Mutating a minibinder against a DUF3237 family protein

The target is a DUF3237 family protein from Phaeodactylibacter sp.

Target sequence: METRIARTNLDATLQHLFDEEAYLTDITEYGVSWESLVKGKQLPPPQGARFDIAFEGKIFGDKINGKVKGVDYLMARGDGKFILALHATIVTDDGAVIALQEKGIMVQSPDGNGQLYLTMNFSTAYSNYQWINGIQVWGVGTSFLSEGEGRVTISGFVNKFRQLNS

Starting binder sequence: MSKKKKKKKEEEEEFLESTPEHLQLMGQDIVQSKFAEHGGPENMSDEEKIEVMEFAEDLSEQLKDIFLKRMKQ

Here is the predicted structure of the unmutated complex.
Amino acid sequence: METRIARTNLDATLQHLFDEEAYLTDITEYGVSWESLVKGKQLPPPQGARFDIAFEGKIFGDKINGKVKGVDYLMARGDGKFILALHATIVTDDGAVIALQEKGIMVQSPDGNGQLYLTMNFSTAYSNYQWINGIQVWGVGTSFLSEGEGRVTISGFVNKFRQLNS
Amino acid sequence: MSKKKKKKKEEEEEFLESTPEHLQLMGQDIVQSKFAEHGGPENMSDEEKIEVMEFAEDLSEQLKDIFLKRMKQ
């Protein structure tokens, strides 16, 4: 464990908090085919293309473990980037219920996988998880959107907590 | 450099050039979060704002490094 002296400077050390694995379960299209966009067969129209992407999966780490389920209210922007806006519910293994909001961007890489950058924020009144309300989490992930596989893996990172009086 | 290693490095460089917007957005989110912790930028000295900017750059670089490691796996 690293102990830091209280100071005016900010501690920029990132610490891994959890991993998440999720699977796409349903896709609502608003006039543009999801398959066509993710396979590169169609460009988004100038106004962009909207999708509601339902998902479910698991979150696991030293301080939080459970199931996650939610919807990404995704916009495929006219330049081909995907703007993510997720609202999800985490039900922890010990029975707490935590609201999760994510926002960020996904870009498909040349090998066909998507690369995700996310900000993730939590809200809950469950006493065992009050610590999660006050932290900012950043996610880095990969999506696998090929036919027959709609899977996303995410690692969540938090700034290492500072010592007292910082 | 071997042909395989050079090919992989070129793919990483090409991807990084296409994702600077992601890194900028994360840096902006980090700055906004820290400014909110101080009650907004109007309640901060110039030195405190500079410290937040340096903090955000450092965190963004760490996130980029994590991302690059995921690409190699």
């Amino acid at each position: 464990m690293e102990t830091r002296i209280a100071r005016t400077n900010l501690d920029a050390t990132l610490q891994h908090l959890f991993d998440e694995e999720a699977y796409l379960t349903d896709i609502t299209e608003y006039g543009v085919s999801w398959e066509s966009l993710v396979k590169g067969k169609q460009l988004p129209p100038p106004q962009g293309a909207r999708f509601d992407i339902a998902f479910e999966g698991k979150i696991f780490g030293d301080k939080i473990n459970g199931k996650v389920k939610g919807v990404d209210y995704l916009m495929a922007r006219g330049d081909g980037k995907f703007i993510l806006a997720l609202h999800a519910t985490i039900v922890t293994d010990d029975g707490a219920v935590i609201a999760l909001q994510e926002k960020g961007i996904m870009v498909q890489s040349p090998d066909g996988n998507g690369q995700l950058y996310l900000t993730m924020n939590f809200s809950t009144a469950y006493s065992n998880y009050q610590w999660i309300n006050g932290i900012q989490v950043w996610g880095v992930g990969t999506s696998f959107l090929s036919e027959g596989e709609g899977r996303v893996t995410i690692s969540g990172f938090v700034n290492k907590f500072r010592q007292l009086n910082s | 450099m071997s042909k395989k290693k050079k090919k992989k490095k070129e793919e990483e460089e090409e991807f990084l050039e296409s994702t600077p917007e992601h890194l900028q957005l994360m840096g902006q989110d980090i700055v906004q979060s820290k400014f909110a912790e101080h009650g907004g930028p109007e309640n901060m000295s110039d030195e405190e704002k500079i410290e937040v900017m340096e903090f955000a750059e450092d965190l963004s670089e760490q996130l980029k490094d994590i991302f690059l490691k995921r690409m190699k796996q």

Every structure and outcome here is a computer prediction, with nothing measured in the lab.

Design 1. The binder receives p.Glu37Gln + p.Met71Ala, and predicted affinity stays about the same. The mutations remove a charge from helix 1 and shorten a side chain on helix 2. Neither this design nor the starting binder can be placed reliably on the target, so there are no contacts to compare. The starting sequence remains the baseline, the best design so far.

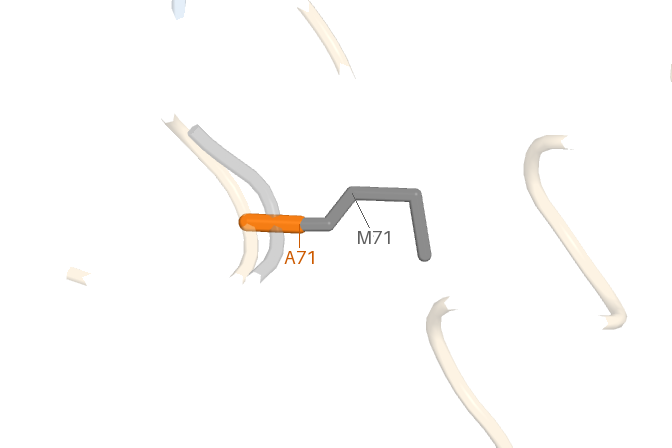
The p.Met71Ala site, with the old side chain gray and the new one orange; target residues, blue in close-ups, are too distant to appear. The close-ups each come from a single predicted structure, whose polar contacts are dashed; the description keeps to bonds found in a majority of the models.

Design 2. With p.Glu21Leu + p.Phe55Tyr, predicted affinity is lower. An acid on helix 1 becomes hydrophobic, and a ring on helix 2 gains a hydroxyl. The binder's position is still uncertain, leaving the decline unexplained, and both mutations are dropped.

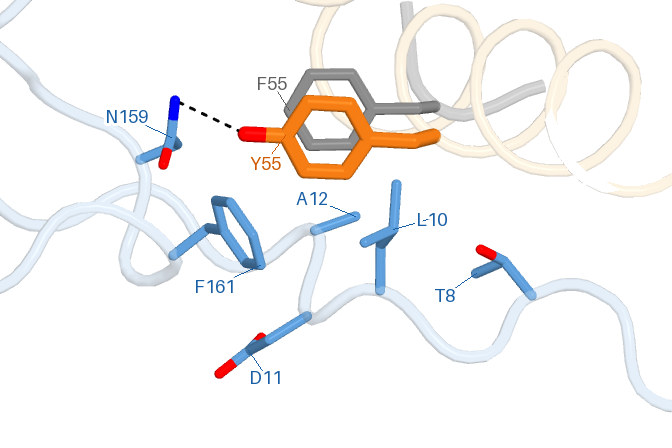
The p.Phe55Tyr site near target Leu10, Ala12, Asn159 and Phe161.

Design 3. The pair p.Met26Glu + p.Leu59His is predicted to destabilize the complex. Each helix exchanges a hydrophobic side chain for a polar one, which may remove useful packing surface, although no dependable structure confirms this. The baseline stands.

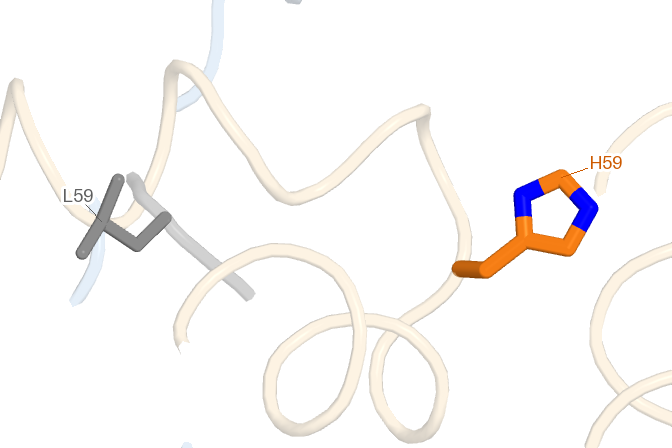
The p.Leu59His site, with the old binder laid onto the new pose and no target residue in range.

Design 4. With p.His22Val + p.Gln28Glu + p.Phe55Ala + p.Met71Ala, the modelled interaction gets much stronger. The binder now has a well-defined position. On helix 1, Val22 rests against target Ile105, Val107 and Tyr117, a hydrophobic patch that plausibly suits valine better than polar histidine, while Glu28 has no consistent partner. On helix 2, Ala55 grazes target Leu10 and Ala12, where phenylalanine may have been too bulky, and Ala71 meets target Gln115. No single mutation can take the credit, and all four enter the new baseline.

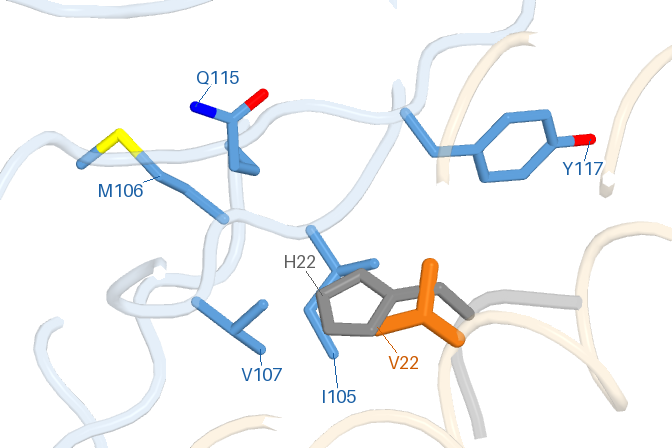
The p.His22Val site with target Ile105, Val107 and Tyr117.

Design 5. Predicted affinity is much lower for p.Glu12Arg + p.Ser33Ala + p.His38Gly + p.Phe67Ile. Binder residue 12 loses target Pro110, and residue 38 loses a faint contact with target Leu10. Binder Phe67 lies against target Gln115, Leu116 and Val140, whereas Ile67 reaches Tyr117 and Val140. Helix 1 gains contacts with target Trp138, including through Ala33, but sheds others with Pro110, Val107 and Tyr117, suggesting an unfavorable shift. None of the mutations is kept.

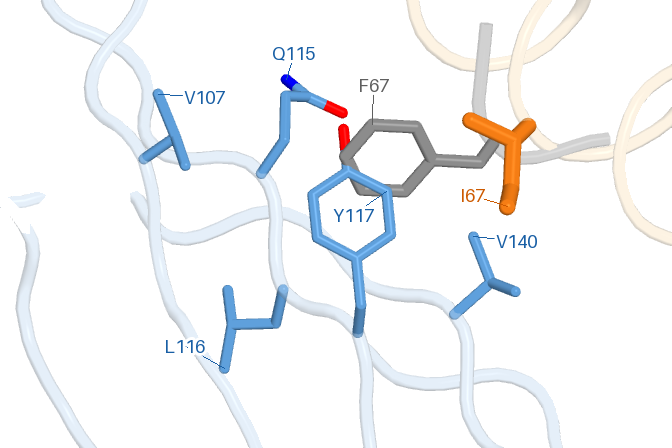
The p.Phe67Ile site with target Gln115, Leu116, Tyr117 and Val140.

Design 6. The set p.Met26Trp + p.Glu51Thr + p.Leu59Val + p.Gln73Arg is predicted to destabilize the complex severely. In the baseline, Met26 touches target Tyr117, Glu51 touches target Leu10, and Leu59 nestles among target Ala12, Thr13, Leu14 and Asn159. Binder Gln73 only skims target Asp111. The mutant has no reliable placement, perhaps because tryptophan crowds one site while valine underfills another, and it is discarded.

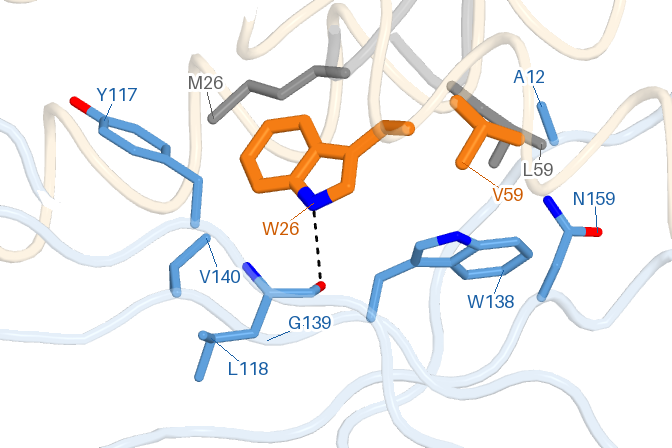
The p.Leu59Val + p.Met26Trp sites with target Ala12, Tyr117, Trp138 and Asn159.

Design 7. With p.Lys34Phe + p.Glu37Gln, predicted affinity is higher. Both mutations remove charges from helix 1. Lys34's hydrogen bond to target Asn159 gives way to a glancing contact from Phe34, and Gln37 brushes target Arg162, where Glu37 had no steady partner. These sparse contacts do not explain the gain. The pair is carried into the baseline.

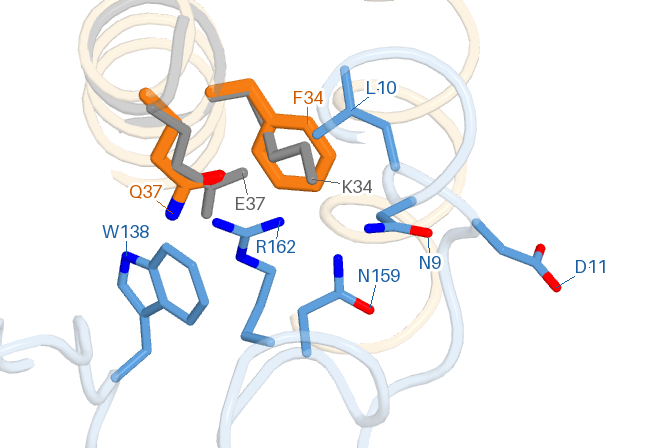
The p.Lys34Phe + p.Glu37Gln sites with target Leu10, Trp138, Asn159 and Arg162.

Design 8. The modelled interaction hardly changes with p.Leu25Ile + p.Ser33Val. On helix 1, Ile25 meets target Tyr117 as leucine does, and Val33 keeps target Trp138 while adding Gln136. Binder Glu11 loses target Pro110. Both sites seem to accept a branched hydrophobic side chain without net benefit, so the baseline stays.

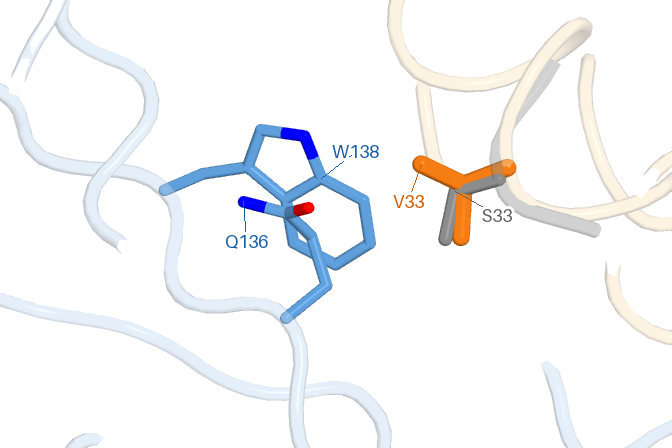
The p.Ser33Val site with target Gln136 and Trp138.

Design 9. For p.Glu11Gln + p.Glu21Ser + p.Leu59Ile + p.Leu63Gln, the modelled interaction gets far weaker. The mutant's position is uncertain, so the clues come from the baseline. There, Glu11 touches target Pro110, and Glu21 forms salt bridges with target Arg77 and Lys81, which serine cannot make. Binder Leu59 and Leu63 both cover target Leu14 and Trp138, with Leu63 extending to target Tyr117 and Val140. Lost charge pairing and disturbed hydrophobic packing could each contribute. The design is set aside.

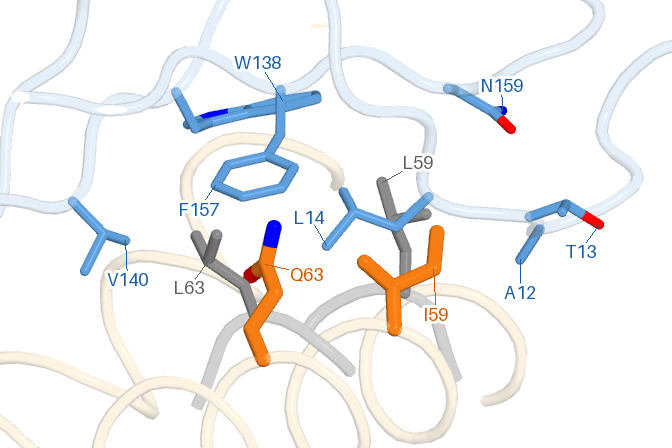
The p.Leu59Ile + p.Leu63Gln sites laid onto the baseline pose, with target Leu14, Trp138 and Val140.

Design 10. Combining p.Leu25Tyr + p.Met26Trp + p.Ala55Trp + p.Leu59Ser makes predicted affinity much lower. Large rings replace the binder's Leu25 and Met26 beside target Tyr117, and its Ala55 beside target Leu10. Serine also removes most of the side chain that Leu59 offers target Leu14 and Trp138. Crowding and a cavity are plausible causes, though the mutant cannot be positioned with confidence. The baseline is unchanged.

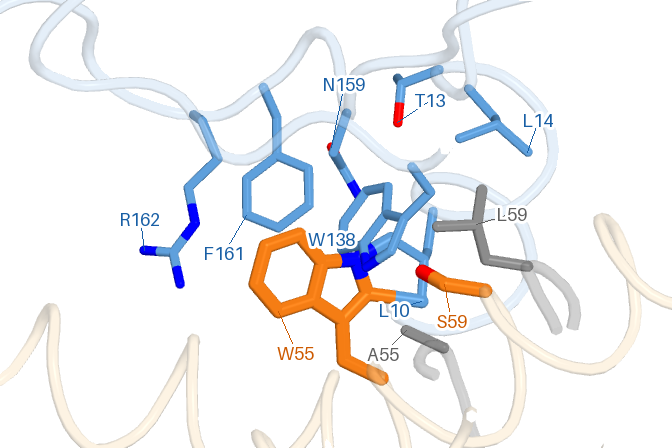
The p.Ala55Trp + p.Leu59Ser sites with target Leu10, Leu14, Trp138 and Asn159.

Design 11. The pair p.Phe15Leu + p.Gln37Glu leaves predicted affinity roughly level. On helix 1, Phe15 spans target Val107 through Pro110 as well as Gln115, while Leu15 retains only target Val107. The restored Glu37 forms a salt bridge with target Arg162, and helix 2 loses some packing on target Val140 and Tyr117. The gain and losses may cancel, or each may matter little. Neither mutation is adopted.

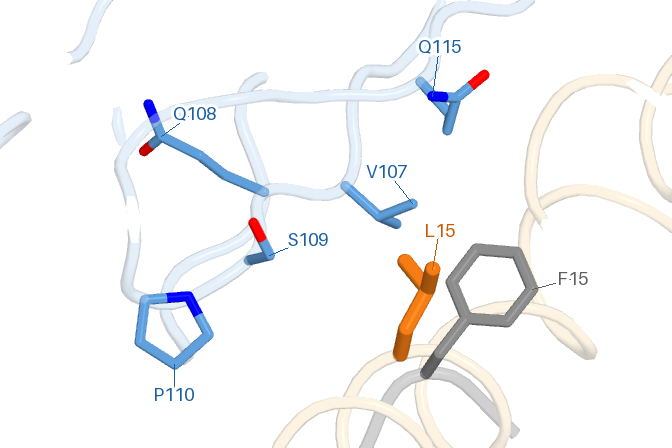
The p.Phe15Leu site with target Val107 through Pro110 and Gln115.

Design 12. With p.Ser18Thr + p.Val22His + p.His38Asp + p.Ile66Ala, the modelled interaction gets much weaker. Binder residue 18 trades target Val107 for a light touch on Lys81, and residue 38 moves from target Leu10 to Arg7. Binder His22 has the same neighbors as valine, so those contacts alone reveal no penalty. Binder Ala66 keeps target Phe157 but loses Val140, and binder Leu63 loses target Tyr117 and Val140. Looser hydrophobic packing along helix 2 may be part of the cost, and the design is dropped.

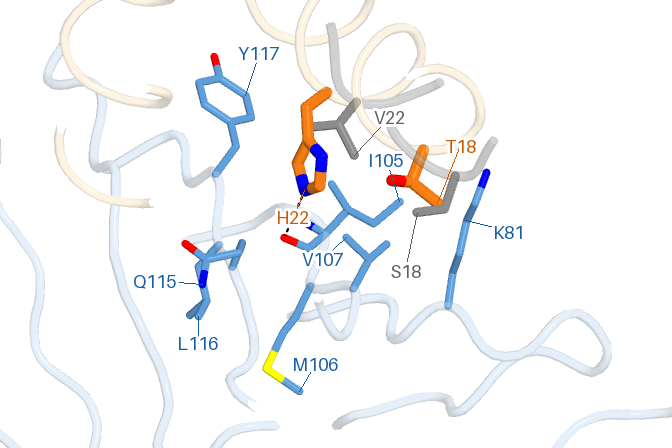
The p.Val22His + p.Ser18Thr sites with target Lys81, Ile105, Val107 and Tyr117.

Design 13. Introducing p.Gln37Glu + p.His38Phe is predicted to leave the complex about as stable as before. Two marginal contacts on helix 1 become closer: Glu37 makes a salt bridge with target Arg162, and Phe38 leans on target Leu10. Chemically sensible additions evidently need not improve the prediction, and the baseline holds.

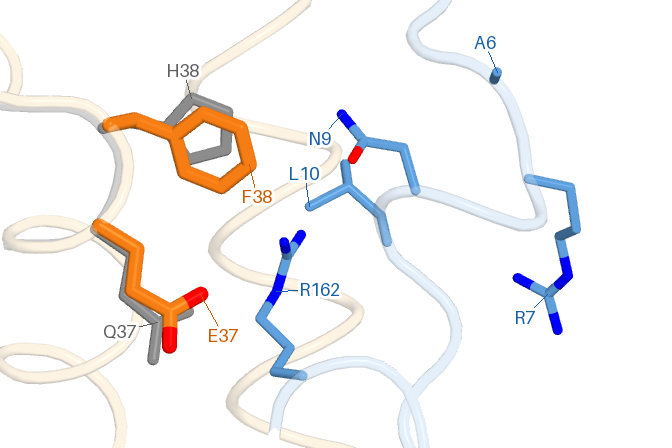
The p.His38Phe + p.Gln37Glu sites with target Arg7, Leu10 and Arg162.

Design 14. Predicted affinity is far lower with p.Glu11Asp + p.Glu21Arg + p.Ile30Glu + p.Glu51Asp. No clear binding arrangement emerges. Judging from the baseline, Arg21 would face like charges on target Arg77 and Lys81, despite nearby Asp79, and Glu30 would put a charge where isoleucine covers target Trp138. The shorter acids at binder positions 11 and 51 might also fall short of target Pro110 and Arg7, respectively. Nothing is carried forward.

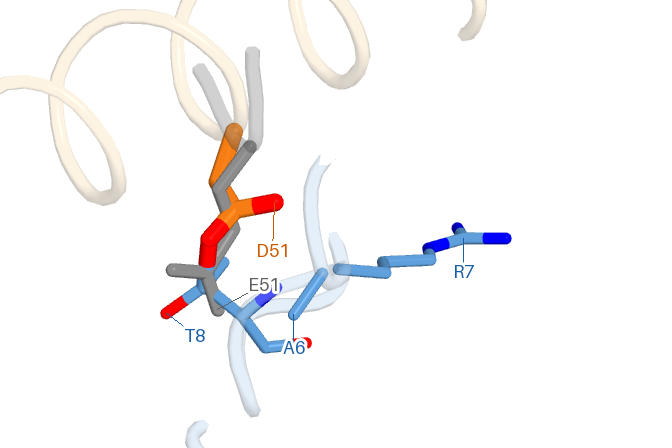
The p.Glu51Asp site with target Ala6, Arg7 and Thr8.

Design 15. With p.Phe15Leu + p.Asp58Glu, the modelled interaction is essentially unchanged. Leu15 only brushes target Val107 and Gln115, binder Glu12 loses target Pro110, and Glu58 on helix 2 meets target Ala12 just as aspartate does. Together with design 11, this suggests that Phe15 matters less than its broad footprint implies. The baseline is retained.

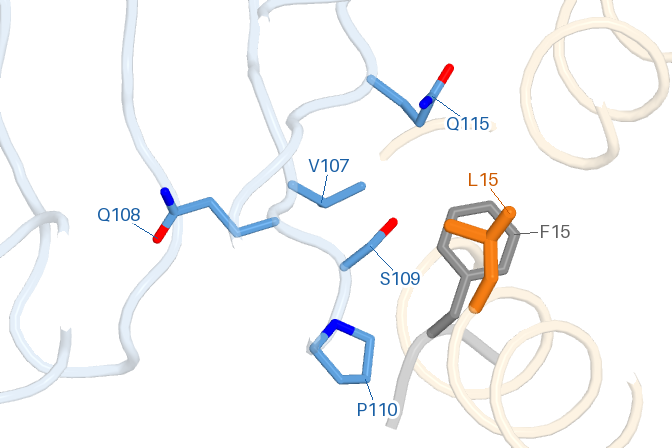
The p.Phe15Leu site beside target Val107, Pro110 and Gln115.

Design 16. The combination p.Ser18Glu + p.Leu25Val + p.Leu63Gln + p.Arg70Leu is predicted to destabilize the complex greatly. In the baseline, Arg70 on helix 2 lies along target Val140 and Gly141 and hydrogen-bonds to Thr142 and Thr153, including the latter's backbone. A leucine side chain cannot supply those bonds. Binder Gln63 again brings polarity to a hydrophobic site, Glu18 adds charge beside target Val107, and binder Val25 has less reach toward target Tyr117. Any of these could explain why the mutant lacks a dependable placement, and none is kept.

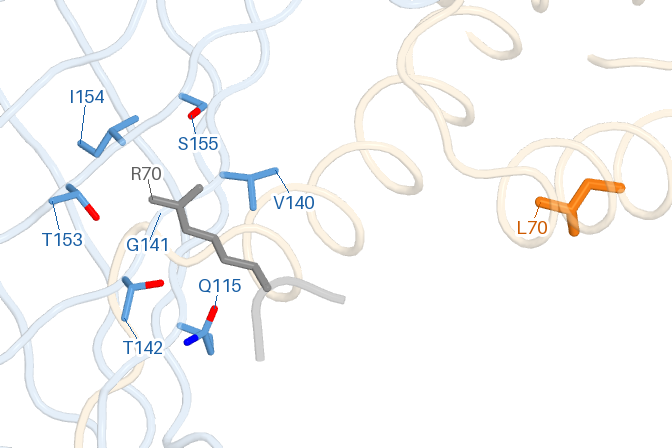
The p.Arg70Leu site laid onto the baseline pose, with target Val140, Gly141, Thr142 and Thr153.

Design 17. For p.Phe34Ile + p.His38Phe + p.Leu59Phe + p.Ile66Leu, predicted affinity is much lower. The binder's position again becomes uncertain. Its residues 34 and 38 make only slight contacts in the baseline, and Phe38 is tolerated in design 13, so helix 2 is the likelier source. Phe59 may be too large for the site by target Leu14 and Trp138, and Leu66 may fit target Val140 and Phe157 less well than isoleucine. The baseline stays.

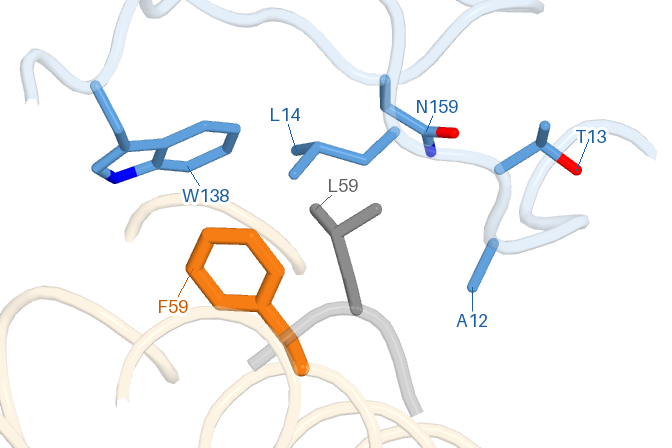
The p.Leu59Phe site laid onto the baseline pose, with target Ala12, Thr13, Leu14, Trp138 and Asn159.

Design 18. The modelled interaction gets far weaker with p.Ala55His + p.Leu59Ile + p.Arg70Lys + p.Ala71Gln. Along helix 2, residue 55 shifts from target Leu10 to Ala12, Ile59 loses target Trp138, and Gln71 loses target Gln115. Binder Lys70 keeps the positive charge but none of arginine's contacts, suggesting that reach and hydrogen-bond geometry matter here. Elsewhere, binder Phe34 closes on target Asn159 and binder Glu12 leaves target Pro110. The individual costs cannot be separated, and the design is discarded.

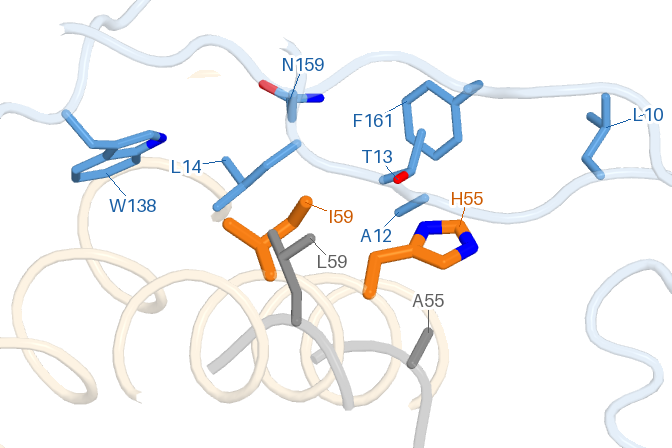
The p.Leu59Ile + p.Ala55His sites with target Leu10, Ala12, Leu14 and Trp138.

The best overall is design 7, which carries p.His22Val + p.Gln28Glu + p.Lys34Phe + p.Glu37Gln + p.Phe55Ala + p.Met71Ala. Its predicted affinity is much higher than the starting binder's, and its interface is modelled with confidence.

Final binder sequence: MSKKKKKKKEEEEEFLESTPEVLQLMGEDIVQSFFAQHGGPENMSDEEKIEVMEAAEDLSEQLKDIFLKRAKQ

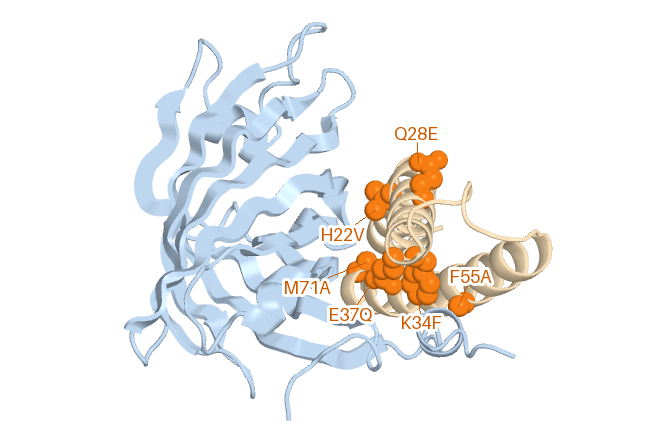
The whole final complex, with the target pale blue, the binder pale orange and side chains that differ from the start as orange spheres.

Against this target, the predictions favor two helices that lay hydrophobic side chains across its strands. On helix 1, Val22 covers target Ile105, Val107 and Tyr117, binder Leu25 and Met26 also meet that tyrosine, and binder Ile30 meets target Trp138. On helix 2, Leu59, Leu63, Ile66 and Phe67 together cover target Leu14, Tyr117, Trp138, Val140 and Phe157. Small alanines at binder positions 55 and 71 accompany the largest gain.

Around this core, the favored design supplies matched polar partners: Glu21 for target Arg77 and Lys81, Asp29 for target Tyr117, Glu48 for target Arg4, and Arg70 for target Thr142 and Thr153. The binder has some latitude, since designs with Leu15, Ile25, Val33, Glu37, Phe38 or Glu58 can match the baseline's predicted affinity.

The predictions argue against replacing binder Glu21, Leu59 or Arg70, making positions 26, 30 or 63 polar, reshaping 66 or 67, or putting bulky rings at 26 or 55. Every design with such a change has lower predicted affinity, although each also carries other mutations, so these preferences remain inferences.